Substitutions in an antibody Fv against a bacterial core-binding domain

The target is a bacterial core-binding (CB) domain-containing protein.

Target sequence: MSKPKLLDQMRDAIRVRHYSMRTEEAYVYWIKRFIFYHEKRHPLHMGEQEVSKFLSHLAVEGKVSASTQNQALSALLFLYQEVLKQELNWINNVKRAKKPSHSPLGH

Starting Fv, with chains prefixed H: and L: and numbered sequentially (target residues have no prefix): VH: QVQLQQSGPELVRPGVSVKISCKGSGYDFDYSNMHWVKQSHAKSLEWIGVFYIHLDDTNYNQKFKGRATMTVDKSSSTAYMELARLTSEDSAIYYCARALETRGTYYRMDYWGQGTSVTVSS VL: DIVLTQSPASLAVSLGQRATISCRASESFSKDGQERLNWFQQKPGQPPKLLISAASKLESGVPARFIGSGSGTDFSLNIHPVEEDDTAMYFCQQNFNMTATFGGGTKLEIK

Co-folded model of the target and the binder:
Amino acid sequence: MSKPKLLDQMRDAIRVRHYSMRTEEAYVYWIKRFIFYHEKRHPLHMGEQEVSKFLSHLAVEGKVSASTQNQALSALLFLYQEVLKQELNWINNVKRAKKPSHSPLGH
Amino acid sequence: QVQLQQSGPELVRPGVSVKISCKGSGYDFDYSNMHWVKQSHAKSLEWIGVFYIHLDDTNYNQKFKGRATMTVDKSSSTAYMELARLTSEDSAIYYCARALETRGTYYRMDYWGQGTSVTVSS
Amino acid sequence: DIVLTQSPASLAVSLGQRATISCRASESFSKDGQERLNWFQQKPGQPPKLLISAASKLESGVPARFIGSGSGTDFSLNIHPVEEDDTAMYFCQQNFNMTATFGGGTKLEIK
Repeated sequence: MSKPKLLDQMRDAIRVRHYSMRTEEAYVYWIKRFIFYHEKRHPLHMGEQEVSKFLSHLAVEGKVSASTQNQALSALLFLYQEVLKQELNWINNVKRAKKPSHSPLGH
Repeated sequence: QVQLQQSGPELVRPGVSVKISCKGSGYDFDYSNMHWVKQSHAKSLEWIGVFYIHLDDTNYNQKFKGRATMTVDKSSSTAYMELARLTSEDSAIYYCARALETRGTYYRMDYWGQGTSVTVSS
Repeated sequence: DIVLTQSPASLAVSLGQRATISCRASESFSKDGQERLNWFQQKPGQPPKLLISAASKLESGVPARFIGSGSGTDFSLNIHPVEEDDTAMYFCQQNFNMTATFGGGTKLEIK
């Protein structure tokens, strides 16, 4: 029997935990972006360094908001912890996206 | 004891399709990538594309997009490449080549099949 | 589009001497500190065999007399000392933007 596709495993893990369809779509989006950023390497062959580089890329080159970068981080933590059953022990040297100079109401 | 066994020679007429098989053994087929490469009469090598098996996804050389179709049957550890609308310029040897992803050595095609000769004649 | 230009197209080298094969890329490409250039040997009637990856990393089972070097756009394969068994075609290959390109090949003959 062949192994399930990674993205199918991702979707199944999200659905079992009763996350919203919007969360499922966002997480799958970020996992695809992460894989494509690293030239379609399998996440089992990647780890903390690759996650850190991708998140820094989002902030520096992608110029995404802090909330967007945090969403990407959440998706990647879910992938490694819940789908791959690996702990990301330490993510360092991440260049963080800048927050707005004031907090919008409704943060 | 990695092996890539390709299907036998093909003699076909112009305008038809050919489908070449490549069976992998001795390694984890599902966590590898399969490349396809054409070698013409002048001995030049052209990359056709890659099938990322664990993603069920492909990337094609633009020259072959729309004519080449790569597929995989994971249950038999077999990759396929179909080339359509053949002309005499498609007469060549076609190779499959696997790659295992390692850090910093992408598209490291370390094991190749024996090649499949395709001859397109009127 | 990456173009790999190999030179010379053919050479004949005396046994025990040095063979030098050049590969020039139209654009430089590296990621994560790694050059994306490989070298292949193809003996008559055989598929290509990987010799060198990442410009200079010797593949397992390949003799140490094969030496890859270079960076950016200029790369070379040196074979010293040349042995009878080295008669083959040699190809460089680079990947860029998830595609692959081969050089035109160099035929090495032993005098």

All structures and binding effects here are predicted by computation, and none is measured.

1. If H:leucine 55 to isoleucine and L:lysine 31 to valine are introduced, the predicted verdict for binding is no real change. H:Ile55 keeps the leucine's contacts with Ile35 and Lys40 and adds Phe36, while L:Val31 cannot make the lysine's hydrogen bond to the Tyr37 backbone. Both changes may be minor, or they may cancel. The starting design remains the incumbent.

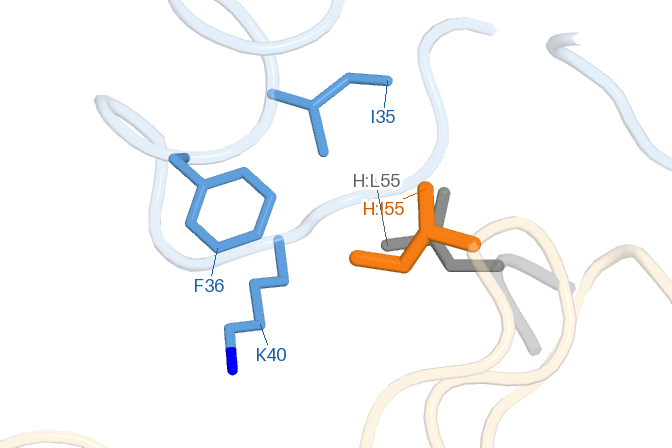
H:leucine 55 to isoleucine beside Ile35, Phe36 and Lys40, with the old side chain gray, the new one orange and target residues blue. These views use one predicted model apiece and draw its polar contacts as dashes; a bond that most other predictions lack is treated as absent in the text.

2. With H:aspartate 28 to methionine and H:leucine 55 to alanine, the modelled complex seems far more loosely bound. No reliable binding arrangement emerges. Methionine lacks the charge for the salt bridge to Lys3, and alanine is probably too short to cover Ile35 and Lys40. Either loss could be responsible.

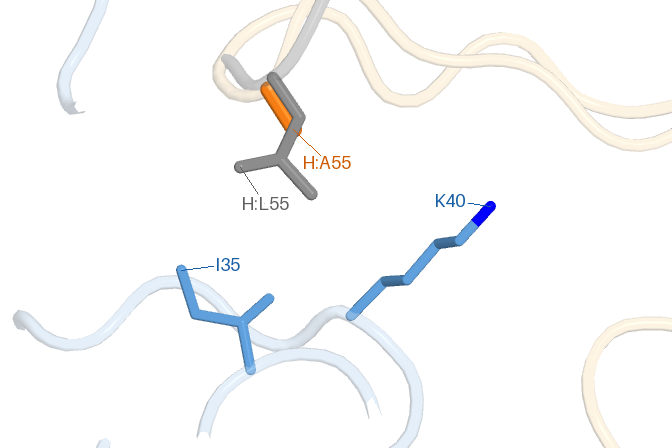
H:leucine 55 to alanine, overlaid on the earlier pose, with Ile35 and Lys40.

3. Taken alone, the H:leucine 100 to asparagine variant is predicted to bind more tightly, and becomes the incumbent. The leucine in CDR-H3 has no lasting contact, and the asparagine only grazes His45. However, H:Glu101 now engages Arg41 and H:Thr102 meets His45, although salt bridges to Lys5 and Lys53 lapse. The benefit may come indirectly, through how the loop settles.

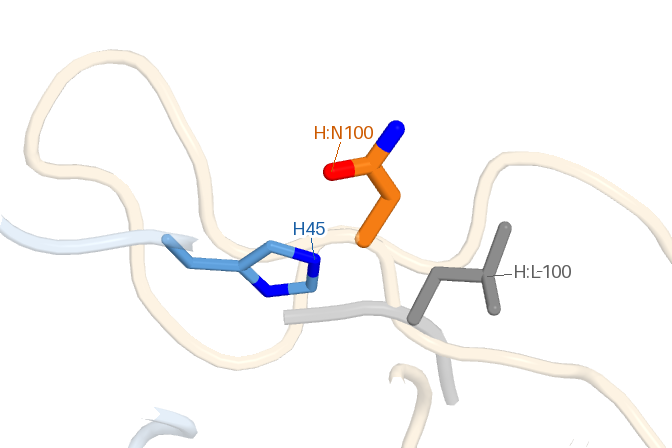
H:leucine 100 to asparagine, with His45.

4. As for H:histidine 54 to phenylalanine with H:glutamate 101 to methionine, the binder is expected to bind about as well as before. H:Phe54 gives up a hydrogen bond to the Lys40 backbone but spreads across Leu6, Ile35 and Lys40 through Pro43. H:Met101 lies against Arg41 and His45 without the glutamate's backbone hydrogen bonds. The broader contact does not displace the incumbent.

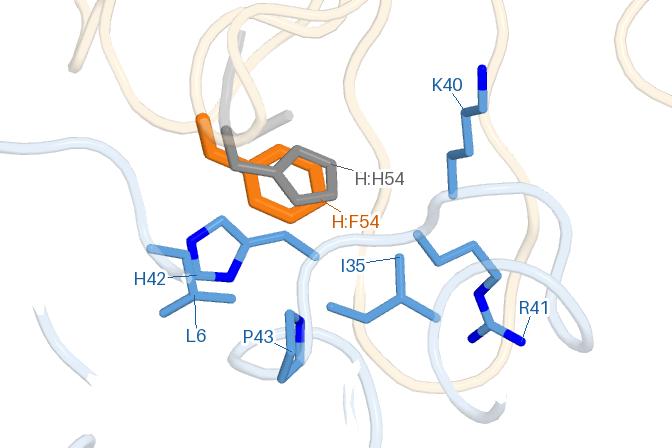
H:histidine 54 to phenylalanine among Leu6, Ile35 and Lys40 through Pro43.

5. As a result of H:histidine 54 to phenylalanine on its own, predicted affinity holds. The ring covers the same patch and again lacks the hydrogen bond to Lys40, so added nonpolar contact may simply offset a lost polar one. The substitution is not kept.

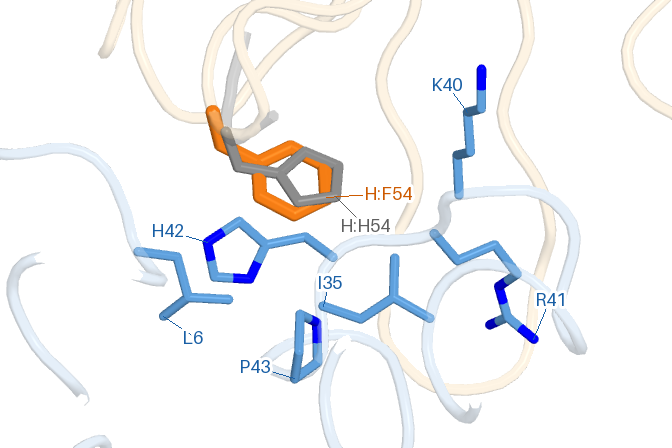
H:histidine 54 to phenylalanine, with Leu6, Ile35, Lys40 and His42.

6. If H:aspartate 56 to glutamate and H:glutamate 101 to glycine are introduced, the computed verdict is improvement, and both enter the incumbent. The aspartate only brushes Ser2, whereas the longer glutamate forms a salt bridge with Lys5. H:Gly101 lets go of Arg41, but nearby H:Arg103 gains backbone hydrogen bonds at His45 and Met46. This step cannot separate the two contributions.

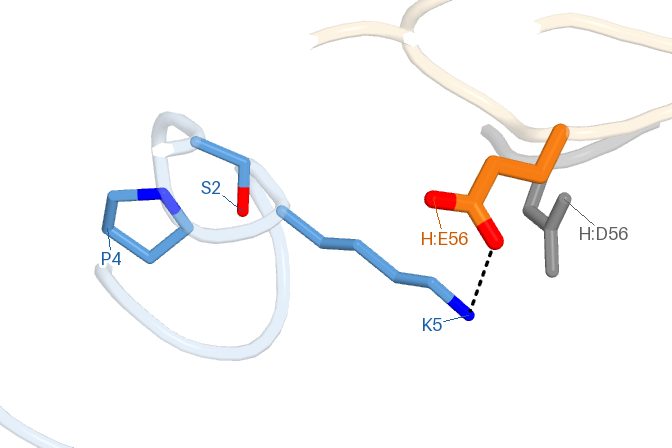
H:aspartate 56 to glutamate, with Ser2, Pro4 and Lys5.

7. With H:glycine 101 to glutamate, a reversion, the modelled complex seems more loosely bound. The glutamate rests against Arg41 again, but H:Arg103 loses its hydrogen bonds to His45 and Met46, and the Lys5 salt bridge disappears. Glycine therefore contributes and stays, plausibly because its flexibility lets CDR-H3 place the arginine well.

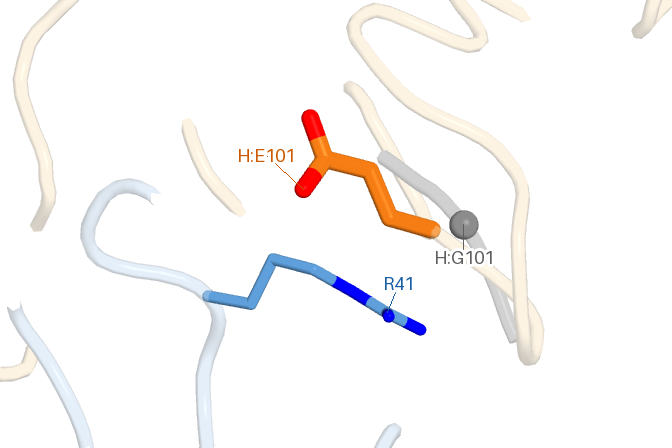
H:glycine 101 to glutamate, with Arg41.

8. The variant combining H:tyrosine 31 to aspartate and H:histidine 54 to tyrosine is predicted to bind more tightly, and takes over as incumbent. H:Asp31 keeps contact with His42 and Leu44, gives up a backbone hydrogen bond to His45, and adds a Lys3 salt bridge and a His42 hydrogen bond. H:Tyr54 retains the histidine's hydrogen bond to the Lys40 backbone and gains others to the His42 and Leu6 backbones. An acid suits the lysine and a hydroxyl suits exposed backbone, but neither substitution is tested alone. The Lys5 salt bridge lapses.

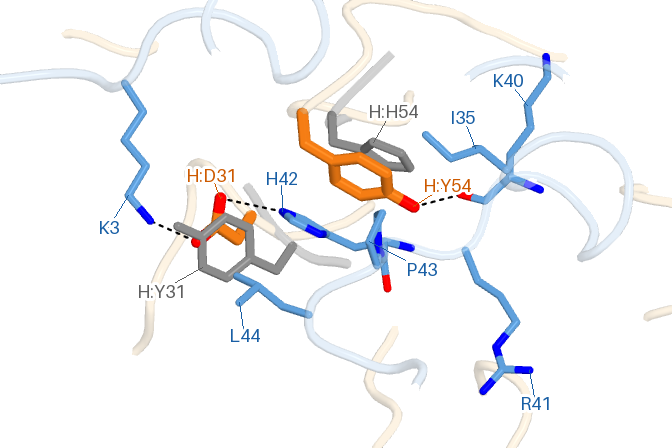
H:histidine 54 to tyrosine and H:tyrosine 31 to aspartate, with Lys3, Ile35 and Lys40 through Leu44.

9. As for H:tyrosine 54 to phenylalanine with H:threonine 105 to proline, the binder ends up binding worse in the prediction. Without the hydroxyl, H:Phe54 loses the hydrogen bonds to the Lys40 and His42 backbones. H:Pro105 loses the threonine's backbone hydrogen bond to Arg41, and proline may also constrain CDR-H3. Either could explain the decline.

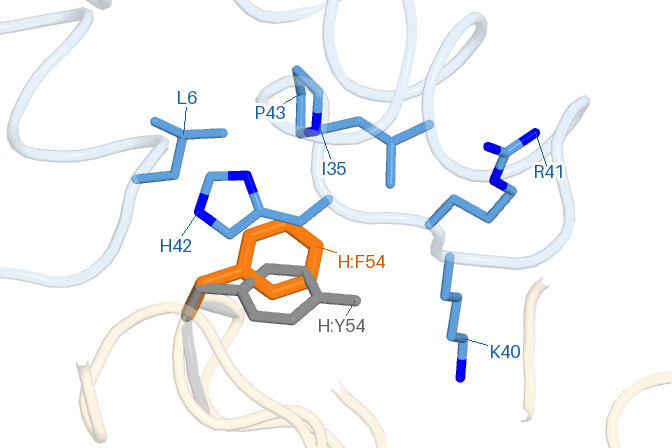
H:tyrosine 54 to phenylalanine, with Leu6, Ile35 and Lys40 through Pro43.

10. As a result of L:phenylalanine 96 to valine, computed affinity holds. The CDR-L3 phenylalanine only skims Glu39, and valine makes no persistent contact. Neighbouring L:Asn97 loses its backbone hydrogen bond to Glu39 at little apparent cost, suggesting that this edge is peripheral. The incumbent stands.

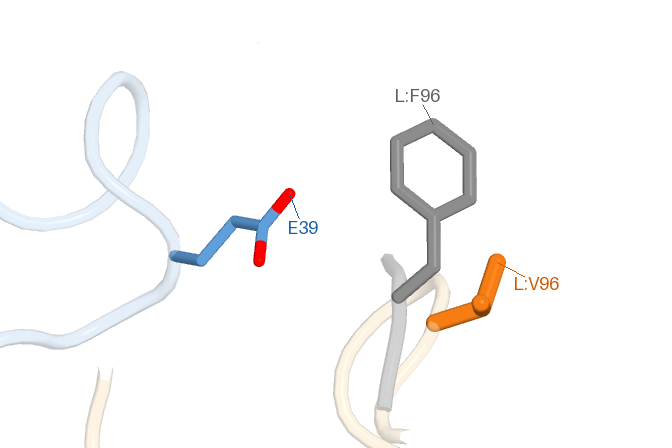
L:phenylalanine 96 to valine, with Glu39.

11. If H:glycine 104 to tyrosine is introduced, the predicted verdict is severe impairment. The glycine lies close to Arg41, His45 and Glu50, yet the tyrosine finds no stable partner. Over in CDR-H1, H:Asp28 and H:Asp30 lose their hold on the target's N-terminus. A bulky residue here probably distorts CDR-H3 and unsettles the wider interface.

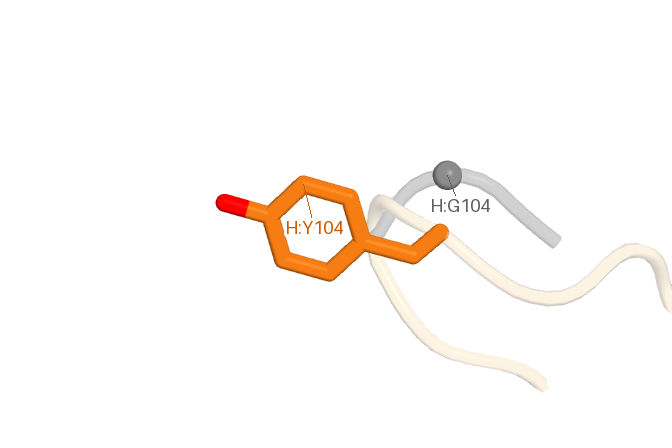
H:glycine 104 to tyrosine, with the old binder overlaid on the new pose and no target residue near enough to draw.

12. With H:aspartate 30 to phenylalanine and H:tyrosine 52 to arginine, the modelled complex seems much more loosely bound. The variant has no dependable pose. In the incumbent, H:Asp30 touches Ser2 and hydrogen-bonds to the Lys3 backbone, while H:Tyr52 lies against Lys40. Removing an acid and adding a base plausibly suits this lysine-rich surface poorly, though the effects are not separated.

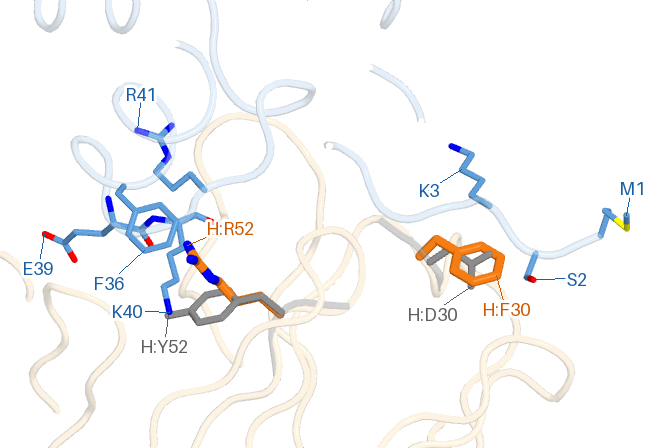
H:tyrosine 52 to arginine and H:aspartate 30 to phenylalanine, overlaid on the earlier pose, with Ser2, Lys3, Phe36 and Glu39 through Arg41.

13. Taken alone, the H:threonine 58 to alanine variant is expected to bind about as tightly as the incumbent. Both residues make only glancing contact with Lys40, so this CDR-H2 side chain seems to matter little. Threonine is retained.

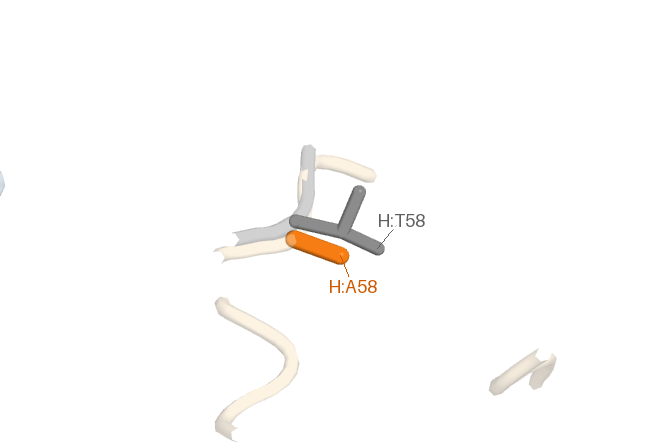
H:threonine 58 to alanine, with no target residue near enough to draw.

14. As for H:leucine 55 to isoleucine with H:tyrosine 107 to leucine, the binder is predicted to bind far worse. H:Ile55 keeps Ile35 but loses Lys40. H:Leu107 abandons the tyrosine's contact with Arg41 and its hydrogen bonds to His45 and the His42 backbone. Isoleucine appears tolerated in step 1, so suspicion falls on losing the tyrosine, although the background differs.

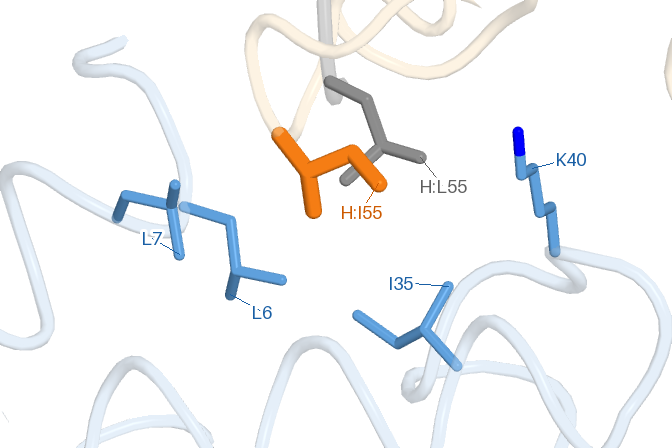
H:leucine 55 to isoleucine, with Leu6, Leu7, Ile35 and Lys40.

15. As a result of H:tyrosine 54 to glycine and H:glycine 104 to tyrosine, predicted affinity decreases sharply. The binder shifts on the target. H:Gly54 loses the tyrosine's hydrogen bonds and keeps only a faint contact with His42, while H:Tyr104 again finds no partner. The latter is very damaging by itself in step 11, so the cost of H:Gly54 is unknown.

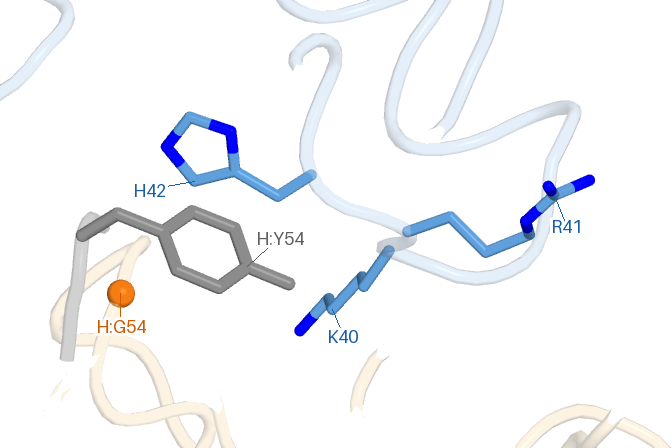
H:tyrosine 54 to glycine, with Lys40, Arg41 and His42.

16. If L:methionine 98 to phenylalanine is introduced, the computed verdict is essentially no change. The ring lies against Glu39 and Lys40 as methionine does, suggesting that either large nonpolar residue can cover their aliphatic portions. Methionine stays.

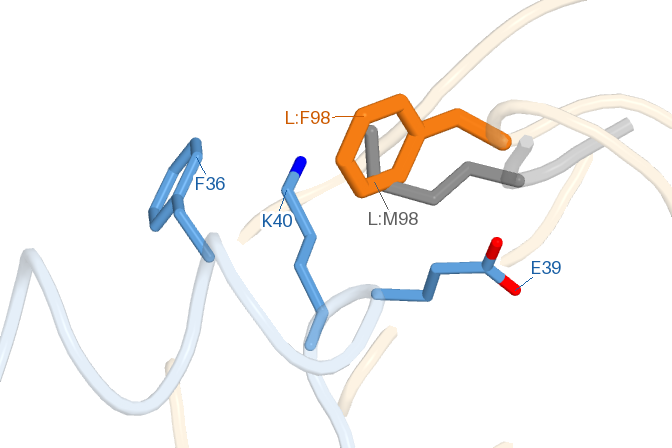
L:methionine 98 to phenylalanine, with Phe36, Glu39 and Lys40.

17. With H:arginine 103 to phenylalanine and L:aspartate 32 to glutamine, the modelled complex seems far more loosely bound. No trustworthy pose is found. In the incumbent, H:Arg103 forms a salt bridge with Glu48 and hydrogen-bonds to Gln86 and the Met46 backbone, while L:Asp32 pairs with Lys53. Both charges are removed, but the Lys53 bridge also lapses during the gain in step 3, making the arginine the likelier cause.

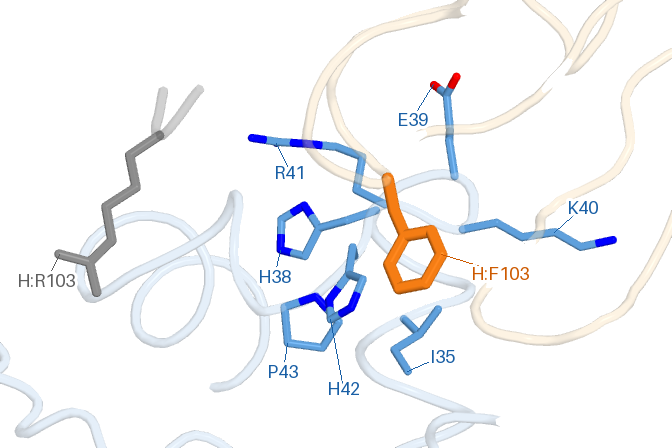
H:arginine 103 to phenylalanine, overlaid on the earlier pose, with Ile35 and His38 through Pro43.

The best design is the incumbent from step 8, carrying H:Asp31, H:Tyr54, H:Glu56, H:Asn100 and H:Gly101. It is predicted to bind far better than the starting design, with a confidently modelled interface.

Final sequence: VH: QVQLQQSGPELVRPGVSVKISCKGSGYDFDDSNMHWVKQSHAKSLEWIGVFYIYLEDTNYNQKFKGRATMTVDKSSSTAYMELARLTSEDSAIYYCARANGTRGTYYRMDYWGQGTSVTVSS VL: DIVLTQSPASLAVSLGQRATISCRASESFSKDGQERLNWFQQKPGQPPKLLISAASKLESGVPARFIGSGSGTDFSLNIHPVEEDDTAMYFCQQNFNMTATFGGGTKLEIK

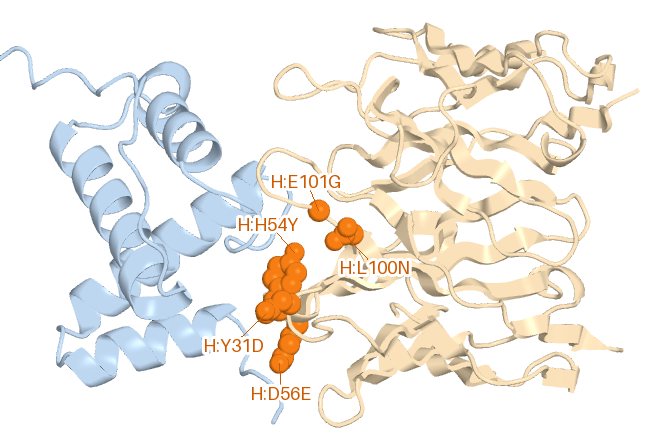
The final complex, with the target pale blue, the binder pale orange and side chains that differ from the start as orange spheres.

The predictions favor a binder that grips the target's Glu39 to Met46 loop and complements the surrounding charges. Acids at H:28, H:30 and H:31 meet Lys3, H:Asp57 meets Lys40 and L:Asp32 meets Lys53, while H:Arg103 and L:Arg36 pair with Glu48 and Glu39. Tyrosines at H:54 and H:107 combine ring contact with hydrogen bonds to the loop's backbone. H:Tyr52 and sizeable nonpolar residues at H:55 and L:98 cover Lys40, with H:55 also reaching Ile35. CDR-H3 does best with asparagine at H:100 and glycines at H:101 and H:104, whereas H:58 and L:96 tolerate smaller residues.

The clearest things to avoid are a bulky ring at H:104 and glutamate at H:101. Evidence from paired substitutions also argues, less firmly, against removing the CDR-H1 acids, H:Arg103 or the contacting tyrosines, shrinking H:55, or placing arginine at H:52 or proline at H:105.